Q: The target is a Clostridium protein of the MmcQ/YjbR family, predicted to bind DNA. Its sequence, possibly a single domain, is: MDLNEIKQYCHNKKGVSDKFPFDDETLTIKVGSRMFLLTNIRSSVLKISLKCEPLFSIDLRRDYKAVEPGYHLNKKHWNTVTVGEDVDDDKIKFLIDMSYDLAFKGLKKSEKLEILNDL

The starting binder is a nanobody: QVQLVESGGGLVQAGGSLRLSCAASGFNHSGSLKAWFRRAPGKEREFVAAIGASGSSSFYTDSVKGRFTISRDHAKNTVSLQMNSLRPEDTAVYYCATVQDYSIEFYWGQGTRVTVSA

Computed backbone of the complex, before any changes:
Amino acid sequence: MDLNEIKQYCHNKKGVSDKFPFDDETLTIKVGSRMFLLTNIRSSVLKISLKCEPLFSIDLRRDYKAVEPGYHLNKKHWNTVTVGEDVDDDKIKFLIDMSYDLAFKGLKKSEKLEILNDL
Amino acid sequence: QVQLVESGGGLVQAGGSLRLSCAASGFNHSGSLKAWFRRAPGKEREFVAAIGASGSSSFYTDSVKGRFTISRDHAKNTVSLQMNSLRPEDTAVYYCATVQDYSIEFYWGQGTRVTVSA
Repeated sequence: MDLNEIKQYCHNKKGVSDKFPFDDETLTIKVGSRMFLLTNIRSSVLKISLKCEPLFSIDLRRDYKAVEPGYHLNKKHWNTVTVGEDVDDDKIKFLIDMSYDLAFKGLKKSEKLEILNDL
Repeated sequence: QVQLVESGGGLVQAGGSLRLSCAASGFNHSGSLKAWFRRAPGKEREFVAAIGASGSSSFYTDSVKGRFTISRDHAKNTVSLQMNSLRPEDTAVYYCATVQDYSIEFYWGQGTRVTVSA
């Protein structure tokens, strides 16, 4: 997958928006008020930072060269994944889904209801 | 109290199939990650497959991709692992695992033994 395909996959989900909250090169994809994907759009190597279950992160970092602790993020809850290495597109999609679900769970009840109701 | 009960293990010849099942009780099913792990004799735990709470997406370790299919049934509160084209290296005790909502703790069943003869 390339960056445009990843962005499209994210935008097929409810409540998703793109922001550049830190600088002009760090794309942040959010559900409601919470981030679930970060990437540097100027890097020659596509890396995406995603939320992950901490104990599952242990297995991922052990088994996949592409999976590293999150850069400048809470390393317990974030991984950085290099796209185009030993993690295929189906695995990338699953990791995006997990990150979205974890971010969605962290929203206030009112935000969750707004997103689910498409208001 | 979370309870996980695995079933469906047994002895099968190489190239055969088995379907593992895991019944879960004692927690909210809808928000949970479900996974299968395995442990072969003398080896460390190996991740096999996971299925997400909100989507149809699944994650498989490379050695089982294309042969194993994870699925879940929200109504029955079960997760299953269809294992096709079994190989002797698939021989292990298979464990169902889940993460409780808002928890980082994995809950484990007691395991079901799968033996694949050459």

What is the site like?

A: It is largely helical, with hydrophobic target residues such as F56, F94 and L95 alongside charged ones such as D59, D97 and K105. All structures and binding effects here are computed, and would need experiments to confirm them. Numbering runs sequentially along each chain, with no antibody scheme.

Q: The first step mutates the binder with I51→M and S58→T. Is it stronger or weaker than the start?

A: Stronger, by prediction, so it becomes the incumbent, the design that further mutations build on. Both CDR2 positions only graze target F94, before and after. Elsewhere, binder V99 gains packing against target L102 and binder D101 a salt bridge to target K112, while some framework contacts lapse. The benefit may be indirect, and neither mutation can be credited alone.

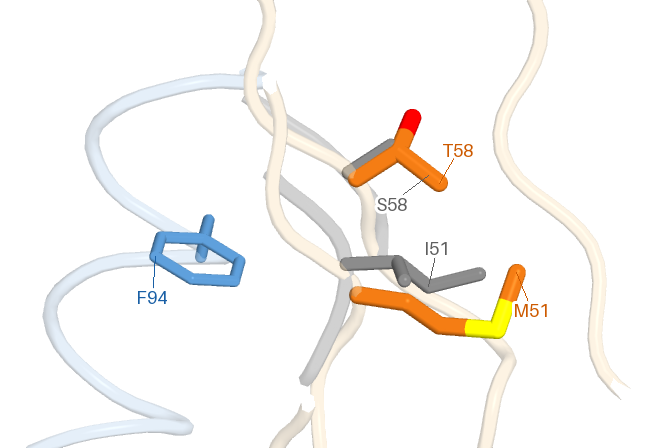
I51→M and S58→T near target F94, with old side chains gray, new ones orange and target residues blue. Each close-up shows one of several predicted models, with close polar atoms joined by dashes; the description keeps to bonds found in a majority of the models.

Q: After S56→F and E105→D, does binding go down?

A: Yes, predicted binding falls, and the incumbent stays. In CDR2, the new phenylalanine finds no lasting partner where serine brushed target D97. In CDR3, E105 rested against target P54, which the shorter aspartate apparently cannot reach.

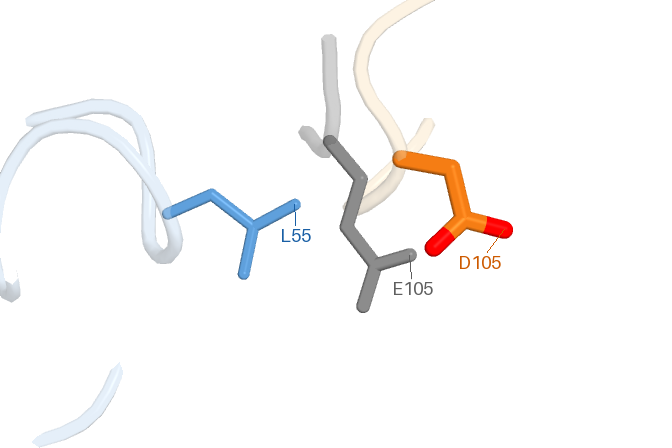
E105→D near target L55, with the old binder laid onto the new pose.

Q: Is Q100→L beneficial, detrimental or neutral?

A: Beneficial in the prediction, and it is kept. Either side chain at this CDR3 position only skims target K105. Next door, binder D101 gains a salt bridge to that lysine, although binder I104 leaves target P54. Leucine may help by settling the loop.

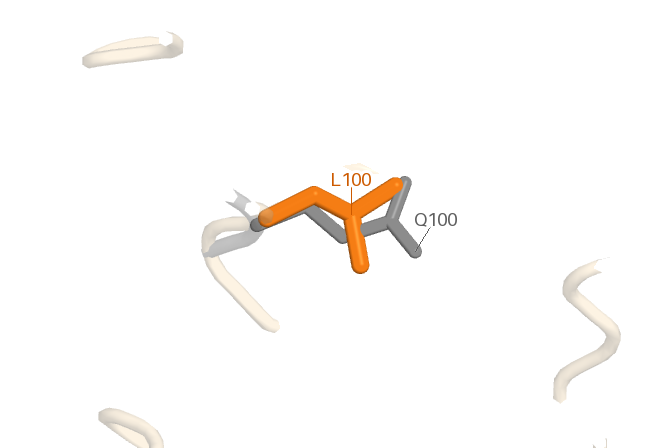
Q100→L, with no target residue near enough to draw.

Q: Do F59→L, Y102→F and E105→D make a stronger binder or a weaker one?

A: A far weaker one is predicted, so they are dropped. The variant cannot be placed reliably, leaving only the old contacts as clues. Binder F59, in CDR2, fills a pocket of target F56, L60, Y64, K91, F94 and L95, which leucine may underfill. In CDR3, shortening E105 could break its salt bridge to target K76. Y102 bonds to target K105 through the backbone, as phenylalanine could in principle.

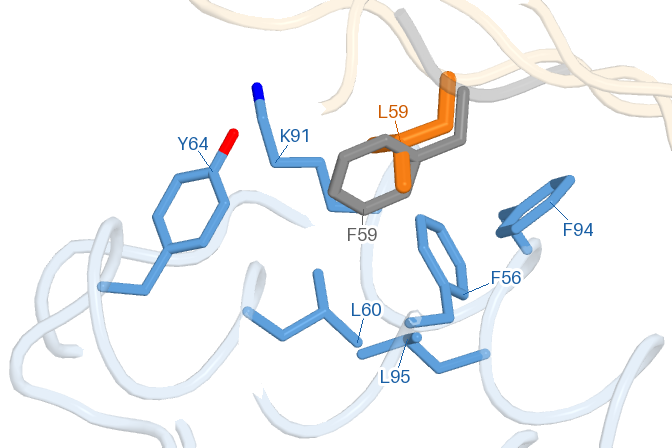
F59→L among target F56, L60, Y64, K91, F94 and L95.

Q: Does binding drop with F59→D and D101→Y?

A: Yes, it is expected to drop sharply, with no dependable pose, and the incumbent holds. Aspartate would put a charge in a mostly oily pocket, while tyrosine removes the CDR3 charge that pairs with target K105 and K112. Either could be costly.

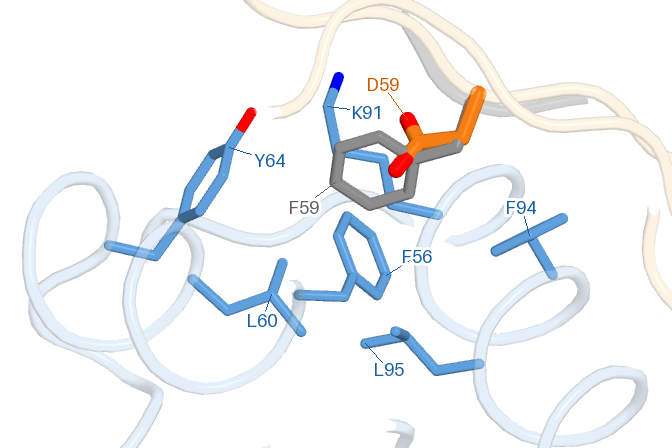
F59→D laid onto the earlier pose, among target F56, L60, Y64, K91, F94 and L95.

Q: Which label fits D101→M: beneficial, detrimental or neutral?

A: Strongly detrimental, as computed, and it is discarded. Methionine lies against L102, K105 and the target's own D101, but both salt bridges vanish. This single mutation suggests that packing cannot replace a negative charge beside those lysines.

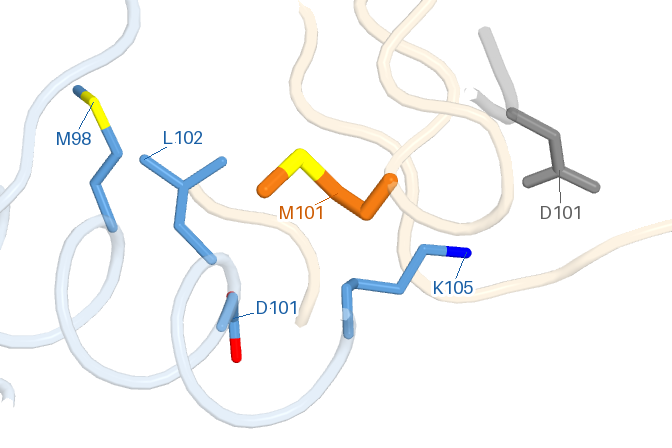
Binder D101→M near target M98, D101, L102 and K105, with the old binder laid onto the new pose.

Q: Is the A53→N variant stronger or weaker than the incumbent?

A: Much weaker in the model, so alanine stays. This CDR2 alanine sits against target D101 and hydrogen-bonds to it through the backbone. Asparagine still makes a hydrogen bond there, but the packing goes, as do the contacts of binder F37 and V99 with target F56 and L102. The space probably suits a small residue.

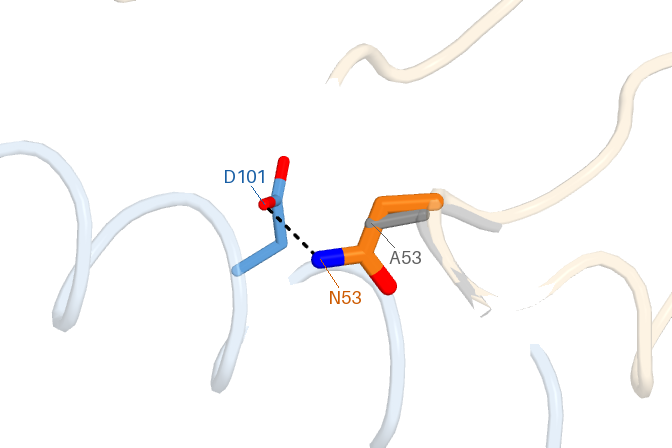
A53→N beside target D101.

Q: With N28→T, K34→F and G52→N, does binding decrease?

A: No, predicted binding rises greatly, making this the incumbent. In CDR2, glycine hardly met the target, whereas N52 lies against target D97 and hydrogen-bonds to it, a natural pairing of amide and carboxylate. The two CDR1 positions make no persistent contact before or after. N52 is the visible explanation, but the others could contribute through loop shape.

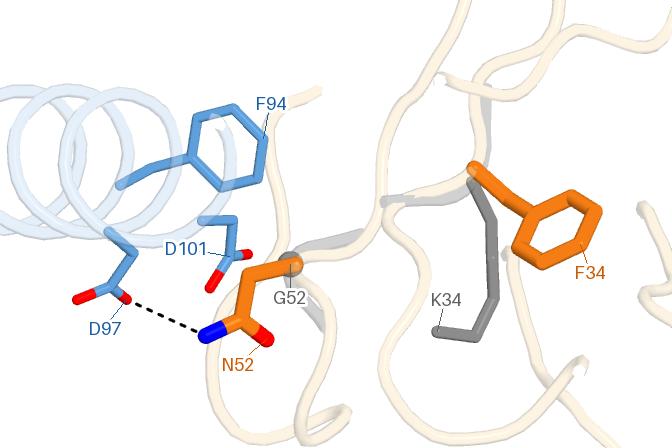
G52→N and K34→F, with target F94, D97 and D101.

Q: Are L33→P and D101→Y together beneficial, detrimental or neutral?

A: Severely detrimental, by prediction, and neither is kept. No trustworthy pose emerges. The charge facing target K105 and K112 is again removed, and proline may distort CDR1 where L33 leaned on target M98.

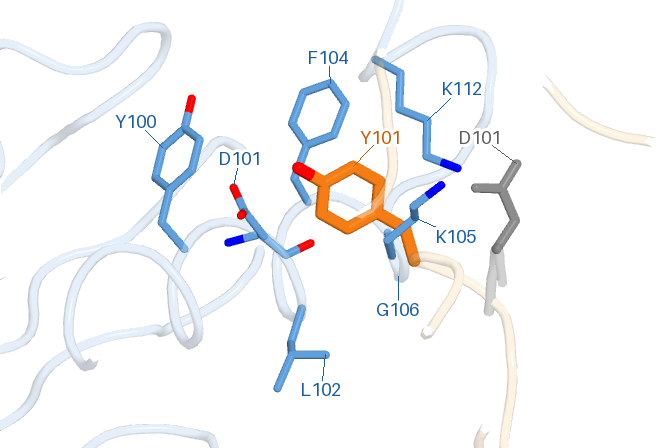
Binder D101→Y laid onto the earlier pose, with target Y100, D101, L102, F104, K105, G106 and K112.

Q: Which describes S32→Q with A50→Y, stronger or weaker?

A: Far weaker, as modelled, leaving the incumbent in place. In CDR1, glutamine preserves serine's hydrogen bond to target K105. In CDR2, tyrosine keeps alanine's contact with target F94 and also reaches target M98 and D101. However, binder L33 loses target M98, and framework F47 loses target D59. The bulky ring may make its contacts at its neighbours' expense.

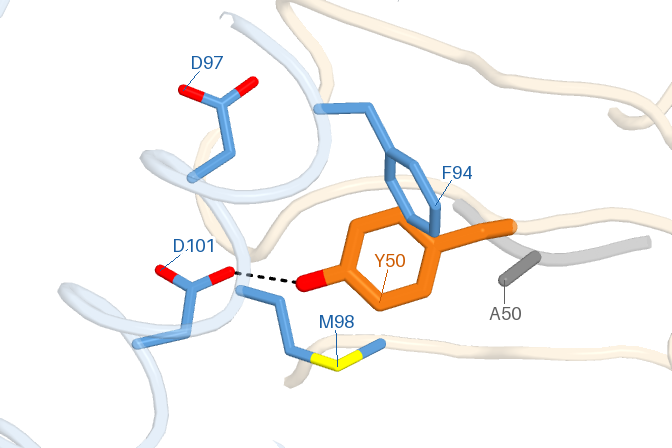
A50→Y with target F94, D97, M98 and D101.

Q: Does G31→L lower binding?

A: Yes, the computed loss is large, and this variant is set aside. The CDR1 glycine lightly touched target K105, and leucine finds no stable partner, though binder L33 gains target F94. These contacts do not explain so large a loss.

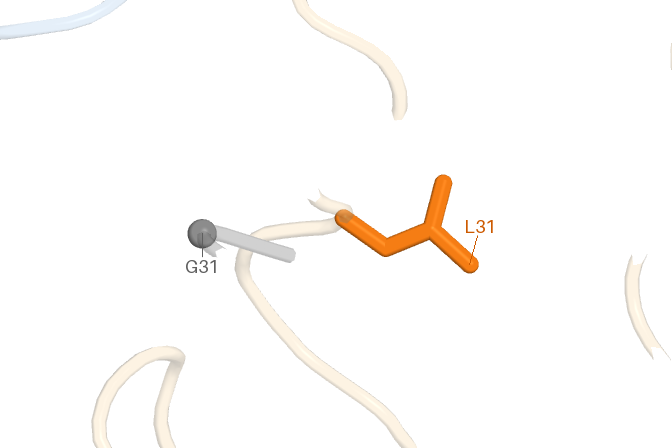
G31→L, with the old binder laid onto the new pose and no target residue near enough to draw.

Q: How is E105→A best labelled: beneficial, detrimental or neutral?

A: Detrimental in the prediction, so glutamate remains. It lay against target P54 and formed a salt bridge with target K76, while alanine merely brushes target E53 and P54. Both reach and charge seem useful, consistent with the earlier aspartate variants.

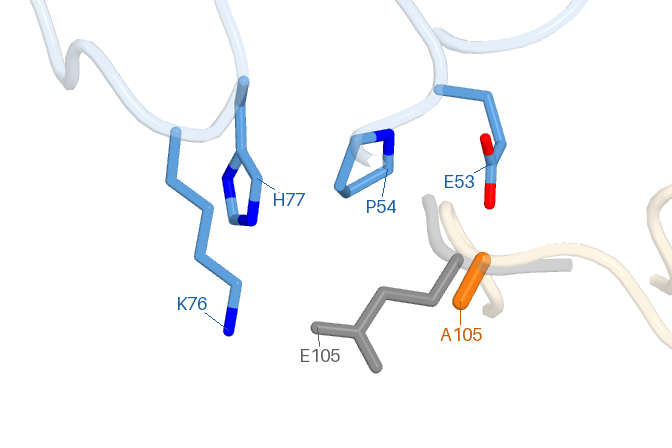
E105→A near target E53, P54, K76 and H77.

Q: Is the binder stronger or weaker with S57→T and F59→G?

A: It is predicted to be much weaker, without a reliable pose, and the incumbent stands. In CDR2, S57 touched target F94 and hydrogen-bonded to target D97. Threonine retains a hydroxyl, whereas glycine would empty the pocket that binder F59 fills, making it the likelier cause.

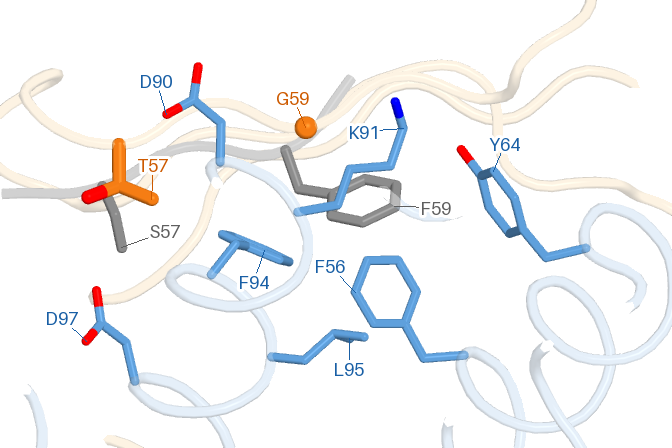
F59→G and S57→T with target F56, Y64, D90, K91, F94, L95 and D97.

Q: After A50→R and E105→S, does binding fall?

A: Yes, steeply in the model, and both are dropped. The pose is uncertain. Arginine would crowd a long, charged side chain against target F94, and serine cannot form the salt bridge to target K76.

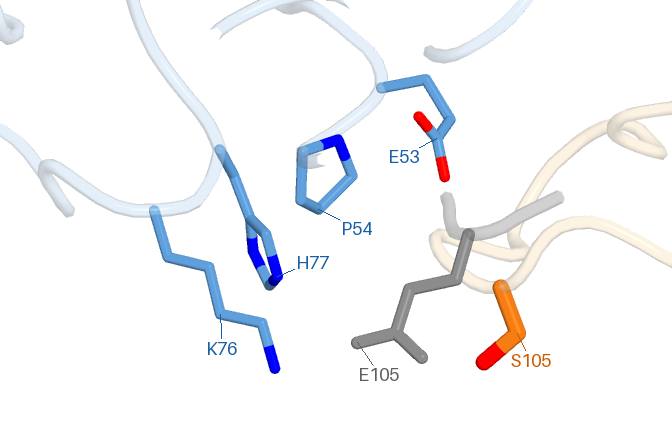
E105→S laid onto the earlier pose, near target E53, P54, K76 and H77.

Q: Is F59→W with F106→Y beneficial, detrimental or neutral?

A: Strongly detrimental, as computed, so both phenylalanines stay. Tryptophan touches the same pocket residues and adds a hydrogen bond to target Y64. In CDR3, tyrosine adds target L55 but loses the backbone hydrogen bond to target E53. Binder S32, F37 and F47 also lose contacts, so the larger side chains may disturb the overall fit.

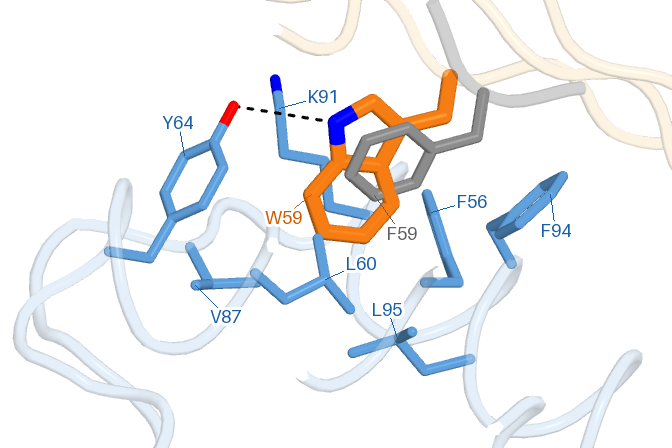
F59→W among target F56, L60, Y64, V87, K91, F94 and L95.

Q: Does V99→T give a stronger binder or a weaker one?

A: A far weaker one is expected, and valine is retained. This CDR3 residue moves from target L102 to target K105. Binder L100 gains a backbone hydrogen bond to that lysine, but binder S32 loses its own bond there, and binder D101 loses target K112. Threonine is about valine's size, so its polarity probably suits the target leucine poorly.

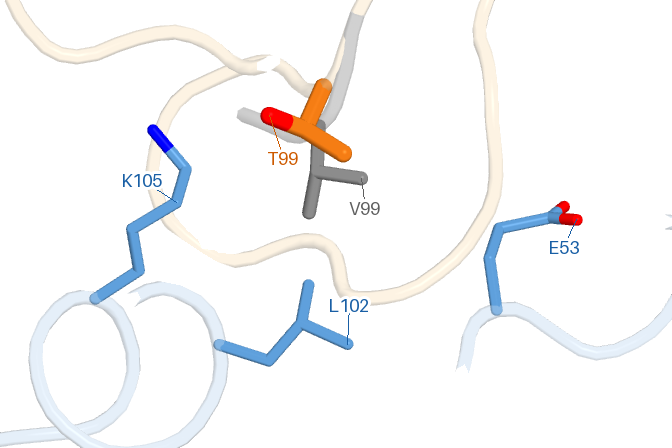
V99→T with target E53, L102 and K105.

Q: Does binding decline with T58→Y, D101→W and F106→R?

A: Yes, a large decline is predicted, and the incumbent holds. Binder Y58 stays peripheral, while W101 lies against target K105 with neither salt bridge. Binder R106 leaves target E53 for target L55 and a salt bridge with target D59, and the whole pose shifts. The lost aspartate is a plausible cause, though this step does not isolate it.

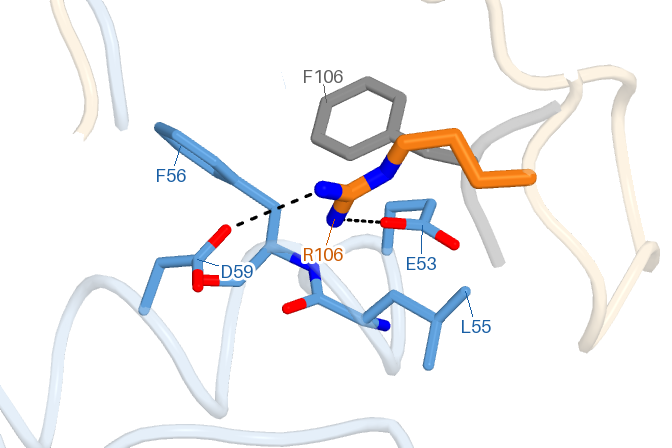
F106→R near target E53, L55, F56 and D59, with the old binder laid onto the new pose.

Q: Which label suits H29→F with G31→L: beneficial, detrimental or neutral?

A: Beneficial, by prediction, and both join the incumbent. Where glycine grazed target K105, L31 now nestles against hydrophobic target F104 and L116. Position 29, also in CDR1, has no lasting target contact with either side chain. Since G31→L alone fares much worse in the same background, F29 may reshape the loop so that leucine reaches this patch.

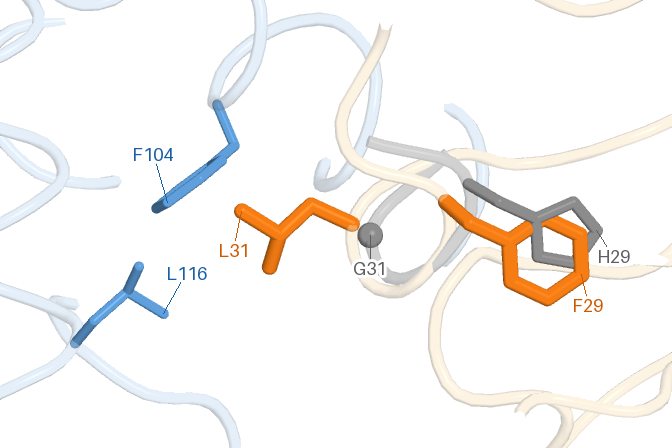
G31→L and H29→F with target F104 and L116.

Q: Which design is best overall?

A: That incumbent, predicted to bind far better than the start. It carries N28→T, H29→F, G31→L, K34→F, I51→M, G52→N, S58→T and Q100→L.

Its sequence is: QVQLVESGGGLVQAGGSLRLSCAASGFTFSLSLFAWFRRAPGKEREFVAAMNASGSSTFYTDSVKGRFTISRDHAKNTVSLQMNSLRPEDTAVYYCATVLDYSIEFYWGQGTRVTVSA

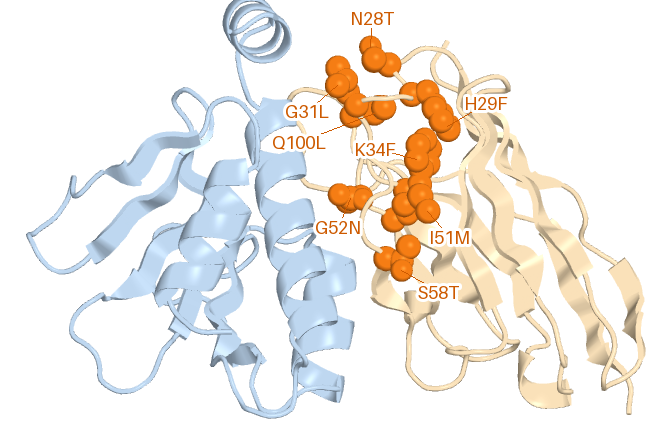
The final complex, with the target pale blue, the binder pale orange and side chains that differ from the start as orange spheres.

Q: What does this target want from a binder?

A: The predictions favor closely fitted hydrophobic contacts flanked by acidic residues. They prefer phenylalanine at binder position 59, in the pocket around target F56 and F94, although every replacement comes with other mutations. Single mutations support three CDR3 choices: V99 against target L102, D101 paired with target K105 and K112, and E105 reaching target K76.

In CDR2, they favor small residues at 53 and probably 50, and N52 facing target D97 belongs to a favored combination. In CDR1, L31 is favored only in the variant that also has F29.

They argue against removing the CDR3 acids, making position 99 polar, resizing or charging position 59, and adding bulk at 50 or 53, even when the new side chain makes contacts of its own.